Reshaping a nanobody against BlaI

An arginine in a loop of BlaI, a transcriptional regulator from Actinomycetes, lies against two tyrosines and a proline of the starting nanobody. A second arginine and a series of glutamates follow it along the chain, while nearby strands offer a less polar surface.

Target sequence: MPGLRPLGELEQAVMEELWKARSPQTGRHLHNALSVHRRLAYTTITTVLARLTAKGLVVAYRDERAHRYAPRREHGELVAELMAEALSHATDVAARRSALMRFVASVNPDDASALKCALAQVHAADHPGGGWPSSAC

Starting nanobody: EVQLVESGGGLVQAGGSLRLSCAASGFFIGFYMMYWYRQAPGKQRVVVASISSDGREFYSNSVKGRFTISRDNAKNTVYLQMNSLKPEDTAVYYCARPPGLAFGNGYHWGQGTQVTVSS

This is the structural model for those sequences.
């Protein structure tokens, strides 16, 4: 299956604001935050939020006065799912191994360190009594 | 196979407390945003709280300050501490992992646990 449809510019901006937030956000707050750099009608924000909710990218917290919105998934969860979907196109073991080797060879040093740390964390979780090393990454 | 099993529901008087647990298997909760939803009789299932992988907690206004979501990644378990319970909190409570990118993969839900708050 193909990956996620591209988000429009405003949809992306709304998602970026939601991924930064520490709490569910009202449509008014999002309107204020995004209007710093552009003129936007409030109804444009509510329309975008409805579209993102229908796409399954946003969850609405129902409140009596106004709905508040949060991302349904963390940004890293979404990216990891897209990466896994791309890898699934390598349908045989040899192709999948080749794709992984080429990906690893192409990453910058910071991402290589992150991969090494992530693999160590996954390996530790497979052992009985192992805890996740919280500070190593 | 992904499974979520809720427990800890029951009958409690208004002002009382309950702690719900959600034991997950088939995936590691530490990589996912995890949710508690509830469904009152005749109503839609609505989000109550969620917790991100780095511990950020999100609450509906109706429960903020009374409920606390938490996770224990070592036990692969999510909790919902419910204090100062009101009759309006009466519902079936569901633990959930949101669906993936593919349409039709639906949420992974548990069976639900009934919470009944008497006046």
């Amino acid at each position: 299956m193909p990956g996620l449809r591209p988000l429009g510019e405003l949809e992306q901006a709304v998602m970026e604001e939601l991924w930064k937030a520490r709490s569910p956000q009202t449509g008014r707050h999002l309107h204020n935050a995004l209007s710093v750099h552009r003129r936007l009608a409030y109804t444009t924000i509510t329309t975008v939020l409805a579209r993102l909710t229908a796409k399954g990218l946003v969850v609405a917290y129902r409140d009596e006065r106004a709905h508040r919105y949060a991302p349904r998934r963390e940004h890293g969860e979404l990216v990891a799912e897209l990466m896994a979907e791309a890898l699934s196109h390598a349908t045989d073991v040899a192709a999948r191994r080749s794709a992984l080797m080429r990906f690893v060879a192409s990453v910058n040093p910071d991402d290589a360190s992150a991969l090494k740390c992530a693999l160590a964390q996954v390996h530790a979780a497979d052992h009985p009594g192992g805890g996740w090393p919280s500070s190593a990454c | 196979e992904v499974q979520l099993v809720e427990s800890g529901g029951g009958l409690v008087q208004a002002g009382g407390s309950l702690r719900l647990s959600c034991a997950a298997s088939g995936f590691f909760i530490g990589f996912y945003m995890m949710y508690w939803y509830r469904q009152a009789p005749g109503k839609q299932r609505v989000v109550v709280a969620s917790i991100s992988s780095d511990g950020r907690e999100f609450y509906s206004n109706s429960v903020k300050g009374r409920f606390t979501i938490s996770r224990d990644n070592a036990k692969n378990t999510v909790y919902l501490q419910m204090n100062s319970l009101k009759p309006e909190d009466t519902a079936v409570y569901y633990c959930a992992r949101p669906p993936g990118l593919a349409f039709g993969n639906g949420y992974h839900w548990g069976q639900g646990t009934q919470v009944t708050v008497s006046s």

All structures and binding outcomes here are predictions from a computer model's assessment of the interface, not measurements. Numbering is sequential along each chain, rather than by an antibody scheme, and residues belong to the nanobody unless marked as the target's or BlaI's. Each step modifies the current lead, initially the starting design, and its swaps are kept only if predicted affinity increases.

The first step swaps Arg56 to Tyr in CDR2 and Ala102 to Thr in CDR3, and predicted affinity holds about level. Arg56 hydrogen-bonds to the backbone of target Trp19 and Ala21 but sits near the like charge of target Arg22. Tyrosine gives up those bonds for one to that arginine, plausibly an even trade. Position 102 remains peripheral.

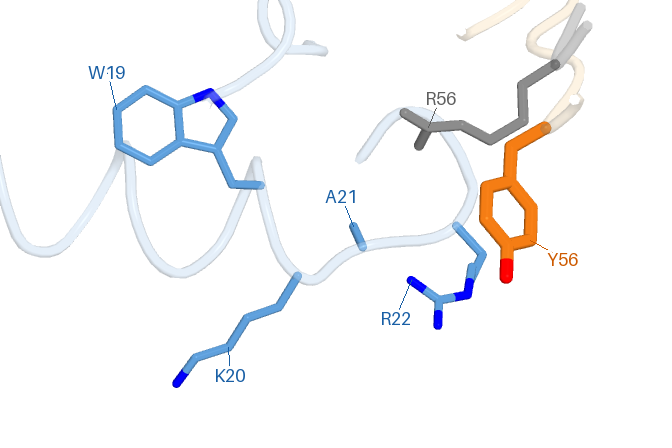
Arg56 to Tyr beside target Trp19, Ala21 and Arg22, with the old side chain gray, the new one orange and target residues blue. Throughout, dashed lines are the polar contacts of just the one model drawn; some don't hold up in repeat predictions, and the text doesn't count them.

Swapping Phe31 to Ile and Met33 to Ile in CDR1 decreases predicted affinity sharply. Phe31 only grazes the target, while the Met33 backbone bonds to target Glu77. The variant cannot be placed reliably, so contacts do not reveal which swap is responsible.

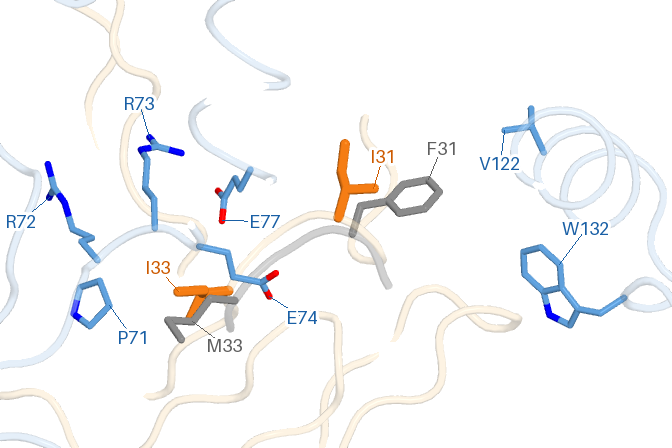
Met33 to Ile and Phe31 to Ile, with target Pro71 through Glu74, Glu77 and Val122.

With Tyr32 to Phe in CDR1 and Tyr107 to Asn in CDR3, predicted affinity hardly moves. Position 32 makes little contact with or without its hydroxyl. Asn107 replaces ring packing against target Arg72 with a hydrogen bond, which may compensate.

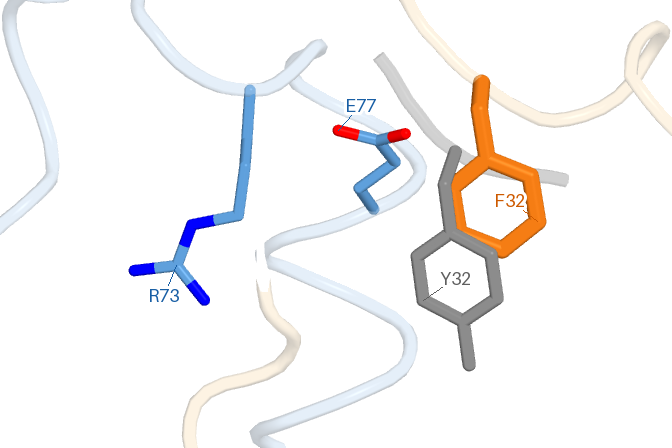
Tyr32 to Phe near target Arg73 and Glu77.

Next come Gly100 to Ser, Leu101 to Arg and Gly106 to Asp, all in CDR3. Predicted affinity increases, and this becomes the current lead. Leu101 had rested against target Leu4, Leu78, Glu81 and Leu82, packing that arginine abandons. However, the Ser100 backbone now bonds to target Arg73, and that of Ala102 to target Glu81, while Asp106 finds no lasting partner. The loop may be settling into a better arrangement, though no single swap can be credited.

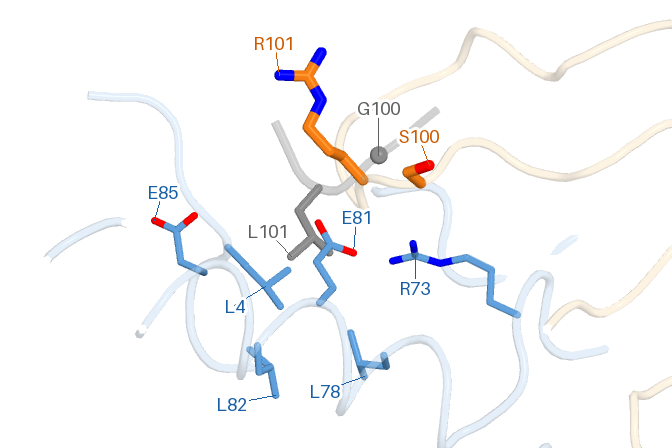
Leu101 to Arg and Gly100 to Ser among target Arg73, Leu78, Glu81 and Leu82.

Met33 to Lys with Arg56 to Leu decreases predicted affinity. Lysine keeps the backbone bond to target Glu77 and adds a bond to target Pro71, but loses methionine's packing on target Glu74. Leucine lies against target Arg22, yet its hydrocarbon side chain cannot replace the bonds to target Trp19 and Ala21. Either loss could matter.

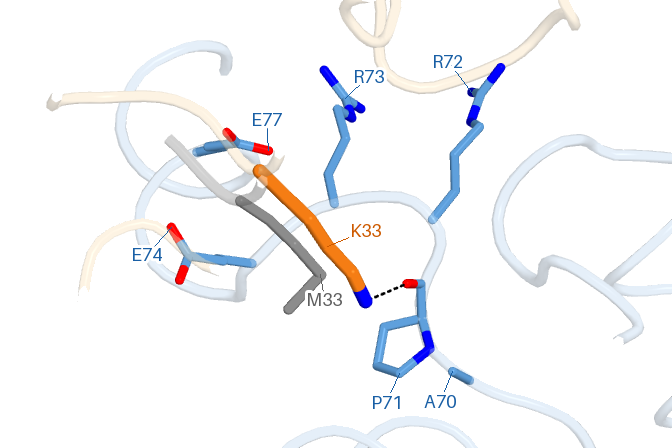
Met33 to Lys beside target Pro71, Glu74 and Glu77.

Combining Phe28 to Tyr, Phe58 to Met and Asn105 to Leu, one in each CDR, leaves predicted affinity about the same. Tyr28 still meets target Trp132, and Leu105 has no stable contact. Met58 covers target Ser23, Pro24 and Ala70 as the ring did, though it misses target Tyr61, suggesting that a flexible hydrophobic group can serve here.

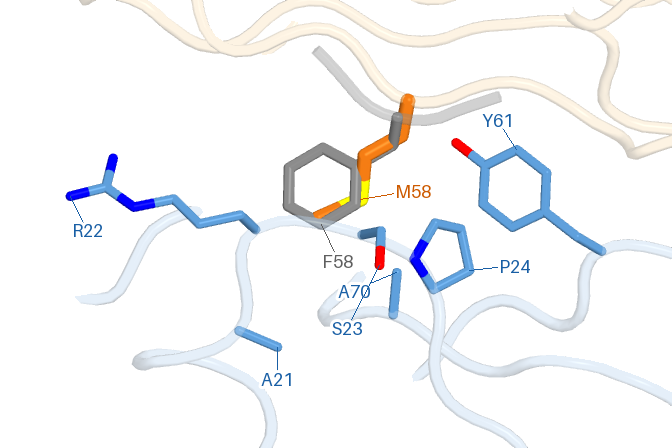
Phe58 to Met near target Ser23, Pro24, Tyr61 and Ala70.

The next step makes Gly26 to Asn and Phe31 to Thr in CDR1, with Ser53 to Asp in CDR2. Predicted affinity decreases greatly, and no dependable binding arrangement emerges. In the current lead, Gly26 has no steady partner, Phe31 touches target Ala118, Gln121 and Val122, and Ser53 bonds to target Glu74. Aspartate could repel that glutamate, and threonine could forfeit the ring's packing.

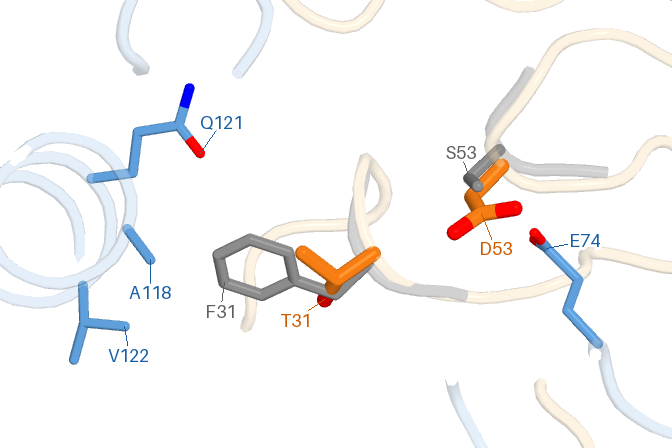
Phe31 to Thr and Ser53 to Asp, overlaid on the earlier design's pose, with target Glu74, Ala118, Gln121 and Val122.

Gly104 to Ser, alone in CDR3, increases predicted affinity and joins the current lead. Both residues bond to target Arg72 through the backbone, and Phe103 loses contact with target Leu4, so the contacts do not explain the gain. Serine is less flexible than glycine and may help hold the loop in shape.

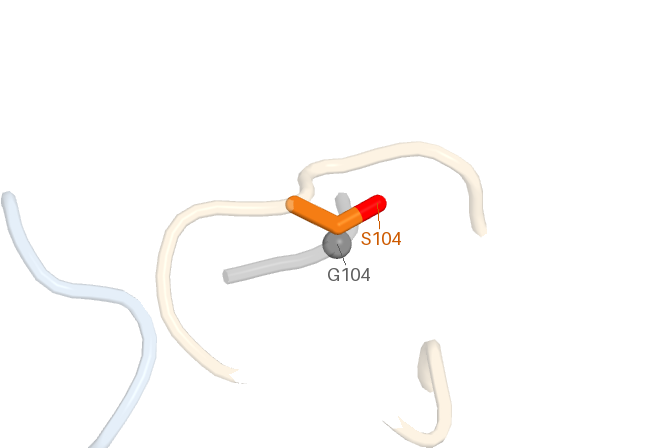
Gly104 to Ser, with no target residue near enough to draw.

After Asp54 to Ser in CDR2, predicted affinity is essentially unchanged. A negative charge beside target Glu74 gives way to a hydrogen bond, which looks favorable. But the Ser53 backbone releases that same glutamate, and Tyr35 loses its bond to target Pro71, perhaps cancelling the benefit.

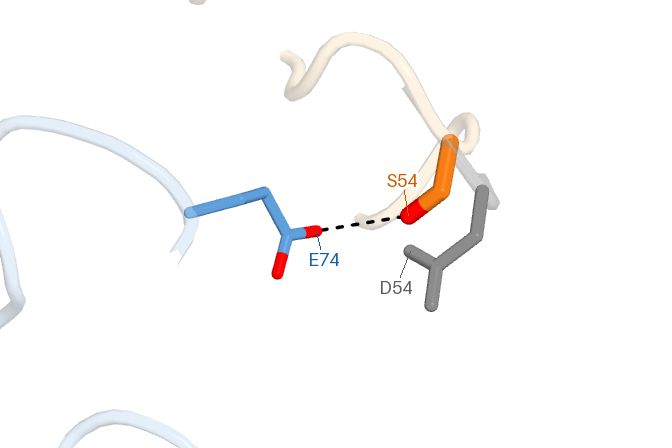
Asp54 to Ser next to target Glu74.

Tyr35 to Leu in CDR1, Ser50 to Tyr in CDR2 and Pro99 to Glu in CDR3 together decrease predicted affinity. Tyr35 packs against target Val59 and Arg72 and bonds to the backbone of target Pro71 and Arg72, and leucine does none of this. Tyr50 exchanges a hydrogen bond to target Tyr61 for packing, while Glu99 gains a backbone bond to target Arg73. Losing Tyr35 is a plausible cause, although it is not isolated.

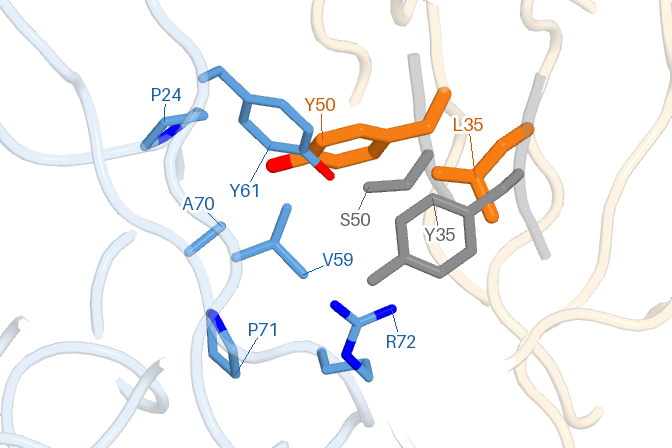
Tyr35 to Leu and Ser50 to Tyr, with target Pro24, Val59, Tyr61, Pro71 and Arg72.

Pairing Phe28 to Arg with Met33 to Thr makes no clear difference to predicted affinity. Arg28 leaves target Trp132 for a salt bridge with target Asp126, and the threonine hydroxyl adds a bond to target Glu77. Bonds lost by Tyr35 and Ser53 may offset these gains.

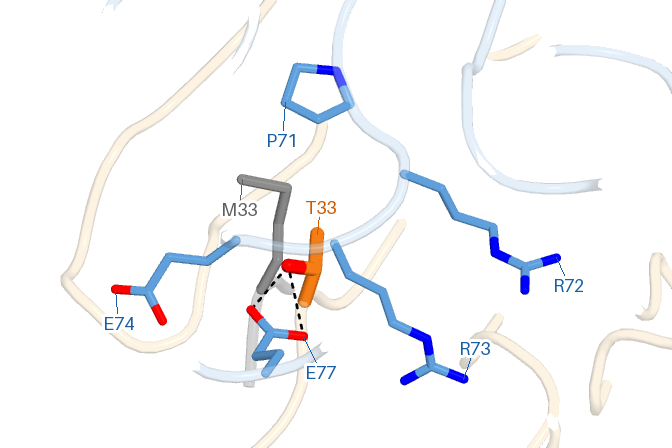
Met33 to Thr beside target Pro71 through Glu74 and Glu77.

In CDR2, Ser50 to Asn and Tyr59 to Met keep predicted affinity steady. Asparagine preserves hydrogen bonding to target Tyr61. Position 59 reaches target Arg68 through its backbone, which probably explains why another side chain is tolerated.

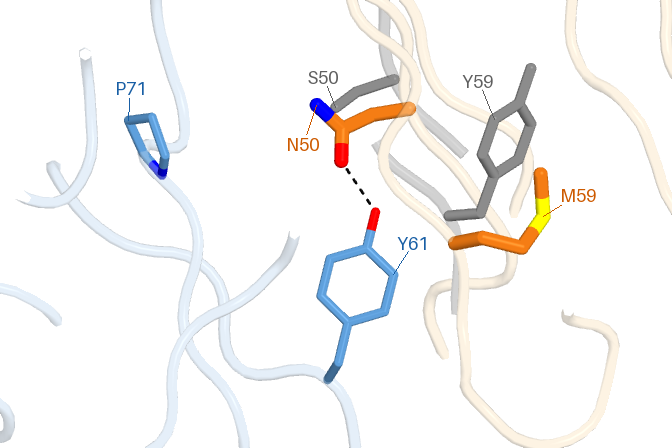
Tyr59 to Met and Ser50 to Asn, with target Tyr61 and Pro71.

When Ser53 to Arg accompanies Pro98 to Leu, predicted affinity decreases steeply, and the model cannot settle on a complex. Ser53 had bonded to target Glu74, and Pro98 in CDR3 had rested on target Arg72 and Arg73. Arginine may be too bulky despite its complementary charge, or the loop may need proline's rigidity.

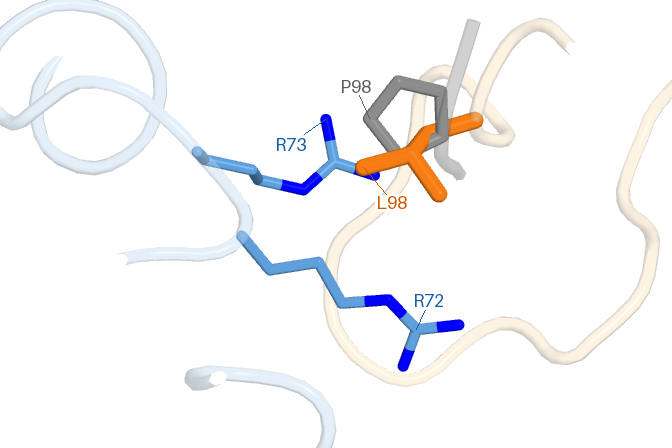
Pro98 to Leu beside target Arg72 and Arg73.

Phe28 to Arg returns alongside Pro99 to Ser. Predicted affinity increases, and both swaps enter the current lead. Arg28 again pairs with target Asp126, while Ser99 trades packing on target Arg72 for a backbone bond to target Arg73. Asn105 also gains bonds to target Thr53 and Arg72. Since Arg28 brought no net gain earlier, Ser99 or the combination may be responsible. Unlike proline, serine has a backbone NH to donate.

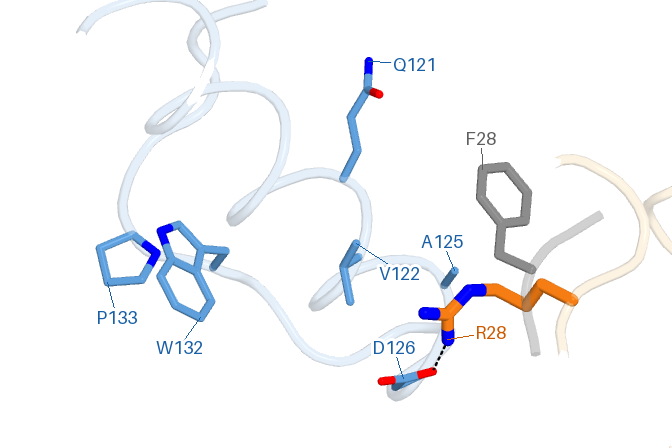
Phe28 to Arg near target Val122, Asp126 and Trp132.

With Arg28 to Lys, Met33 to Thr and Asn105 to Pro, predicted affinity stays much the same. Lysine loses the salt bridge, and proline drops the bonds to target Thr53 and Ala54 while retaining the backbone bond to target Arg72. New bonds from Thr33 to target Glu77 and from Ser104 to target Lys55 may restore the balance.

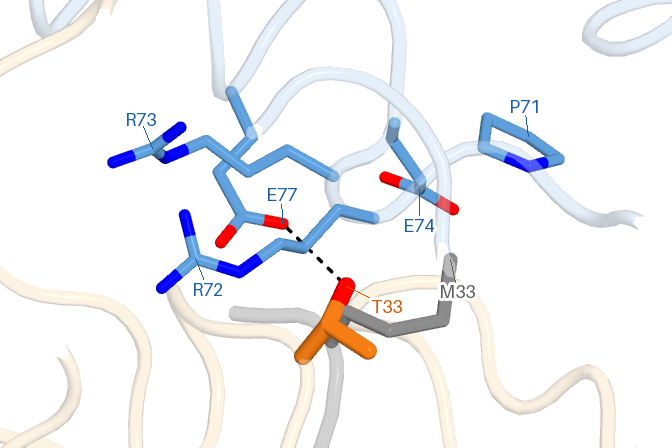
Met33 to Thr with target Arg73, Glu74 and Glu77.

A related step combines Phe31 to Leu, Met33 to Thr and Asn105 to Pro, with little effect on predicted affinity. Thr33 and Pro105 behave as before. In the current lead Phe31 merely brushes target Glu77, as does leucine, so there appears to be little packing to lose.

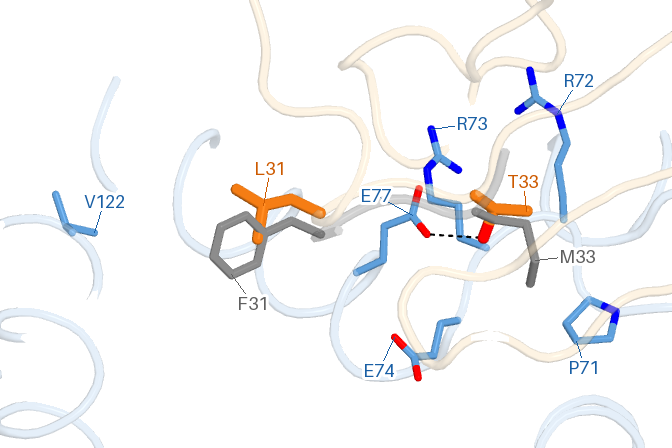
Met33 to Thr and Phe31 to Leu, with target Arg73, Glu77 and Val122.

Swapping Ser53 to Asn and Asp106 to Trp decreases predicted affinity. Tryptophan keeps the backbone bond to target Arg72 and spreads over target Ala54, Lys55 and Gly56. Asn53, however, touches target Glu74 without hydrogen bonding, and Arg56 loses its bond to target Trp19. Even with new salt bridges from Asp54 and Arg56, the rearrangement of CDR2 may cost more than the packing adds.

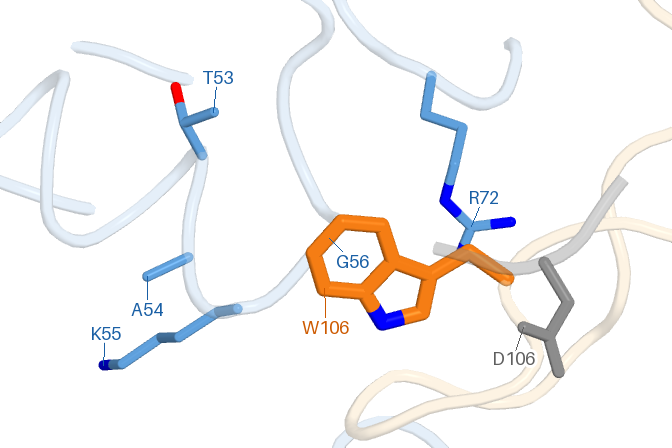
Asp106 to Trp beside target Thr53 through Gly56 and Arg72.

Met33 to Thr by itself leaves predicted affinity about where it was. The hydroxyl bonds to target Glu77, but packing on target Arg73 disappears, as do the bonds from Ser53 to target Glu74. Those serine bonds therefore seem replaceable, and small size may be what matters at position 53.

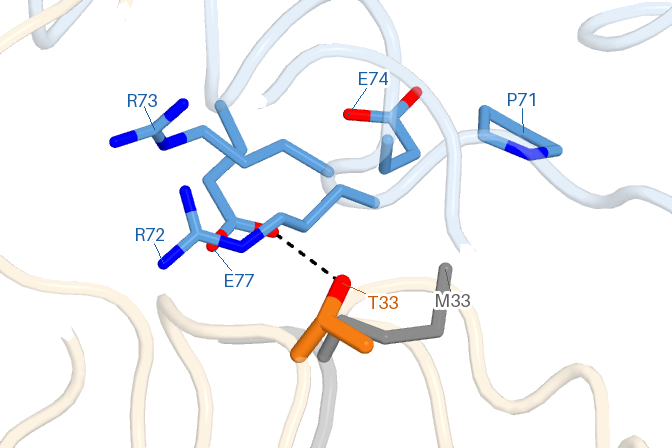
Met33 to Thr near target Arg72, Arg73, Glu74 and Glu77.

The best design overall carries Phe28 to Arg, Pro99 to Ser, Gly100 to Ser, Leu101 to Arg, Gly104 to Ser and Gly106 to Asp. Its predicted affinity is far above that of the start, and its interface is modelled with confidence.

Final nanobody: EVQLVESGGGLVQAGGSLRLSCAASGFRIGFYMMYWYRQAPGKQRVVVASISSDGREFYSNSVKGRFTISRDNAKNTVYLQMNSLKPEDTAVYYCARPSSRAFSNDYHWGQGTQVTVSS

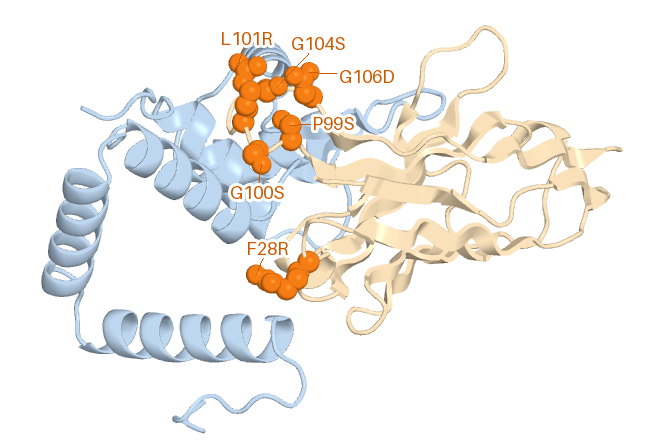
The whole final complex, with BlaI pale blue, the nanobody pale orange and side chains that differ from the start as orange spheres.

The predictions favor a CDR3 that presents its backbone to the two loop arginines: Ser99, Arg101 and Ala102 bond to target Arg73, and Ser104, Asn105 and Asp106 to target Arg72. Pro98 lies against both, and Phe103 covers target Leu57 and Leu82. Loop shape appears to count for more than added bulk, although only Ser104 shows a predicted benefit in isolation.

Around this center, the favored designs have tyrosine at 35 for packing and hydrogen bonding, a compact polar residue at 50 facing target Tyr61, and serine at 53 beside target Glu74. They accept methionine or threonine at 33, a hydrogen-bonding arginine or tyrosine at 56, and a hydrophobic phenylalanine or methionine at 58. Arginine at 28 reaches target Asp126, though that bridge seems dispensable. The predictions caution against larger or charged residues at 53, isoleucine or lysine at 33, isoleucine or threonine at 31, and leucine at 35, 56 or 98, with each warning drawn from swaps made in combination.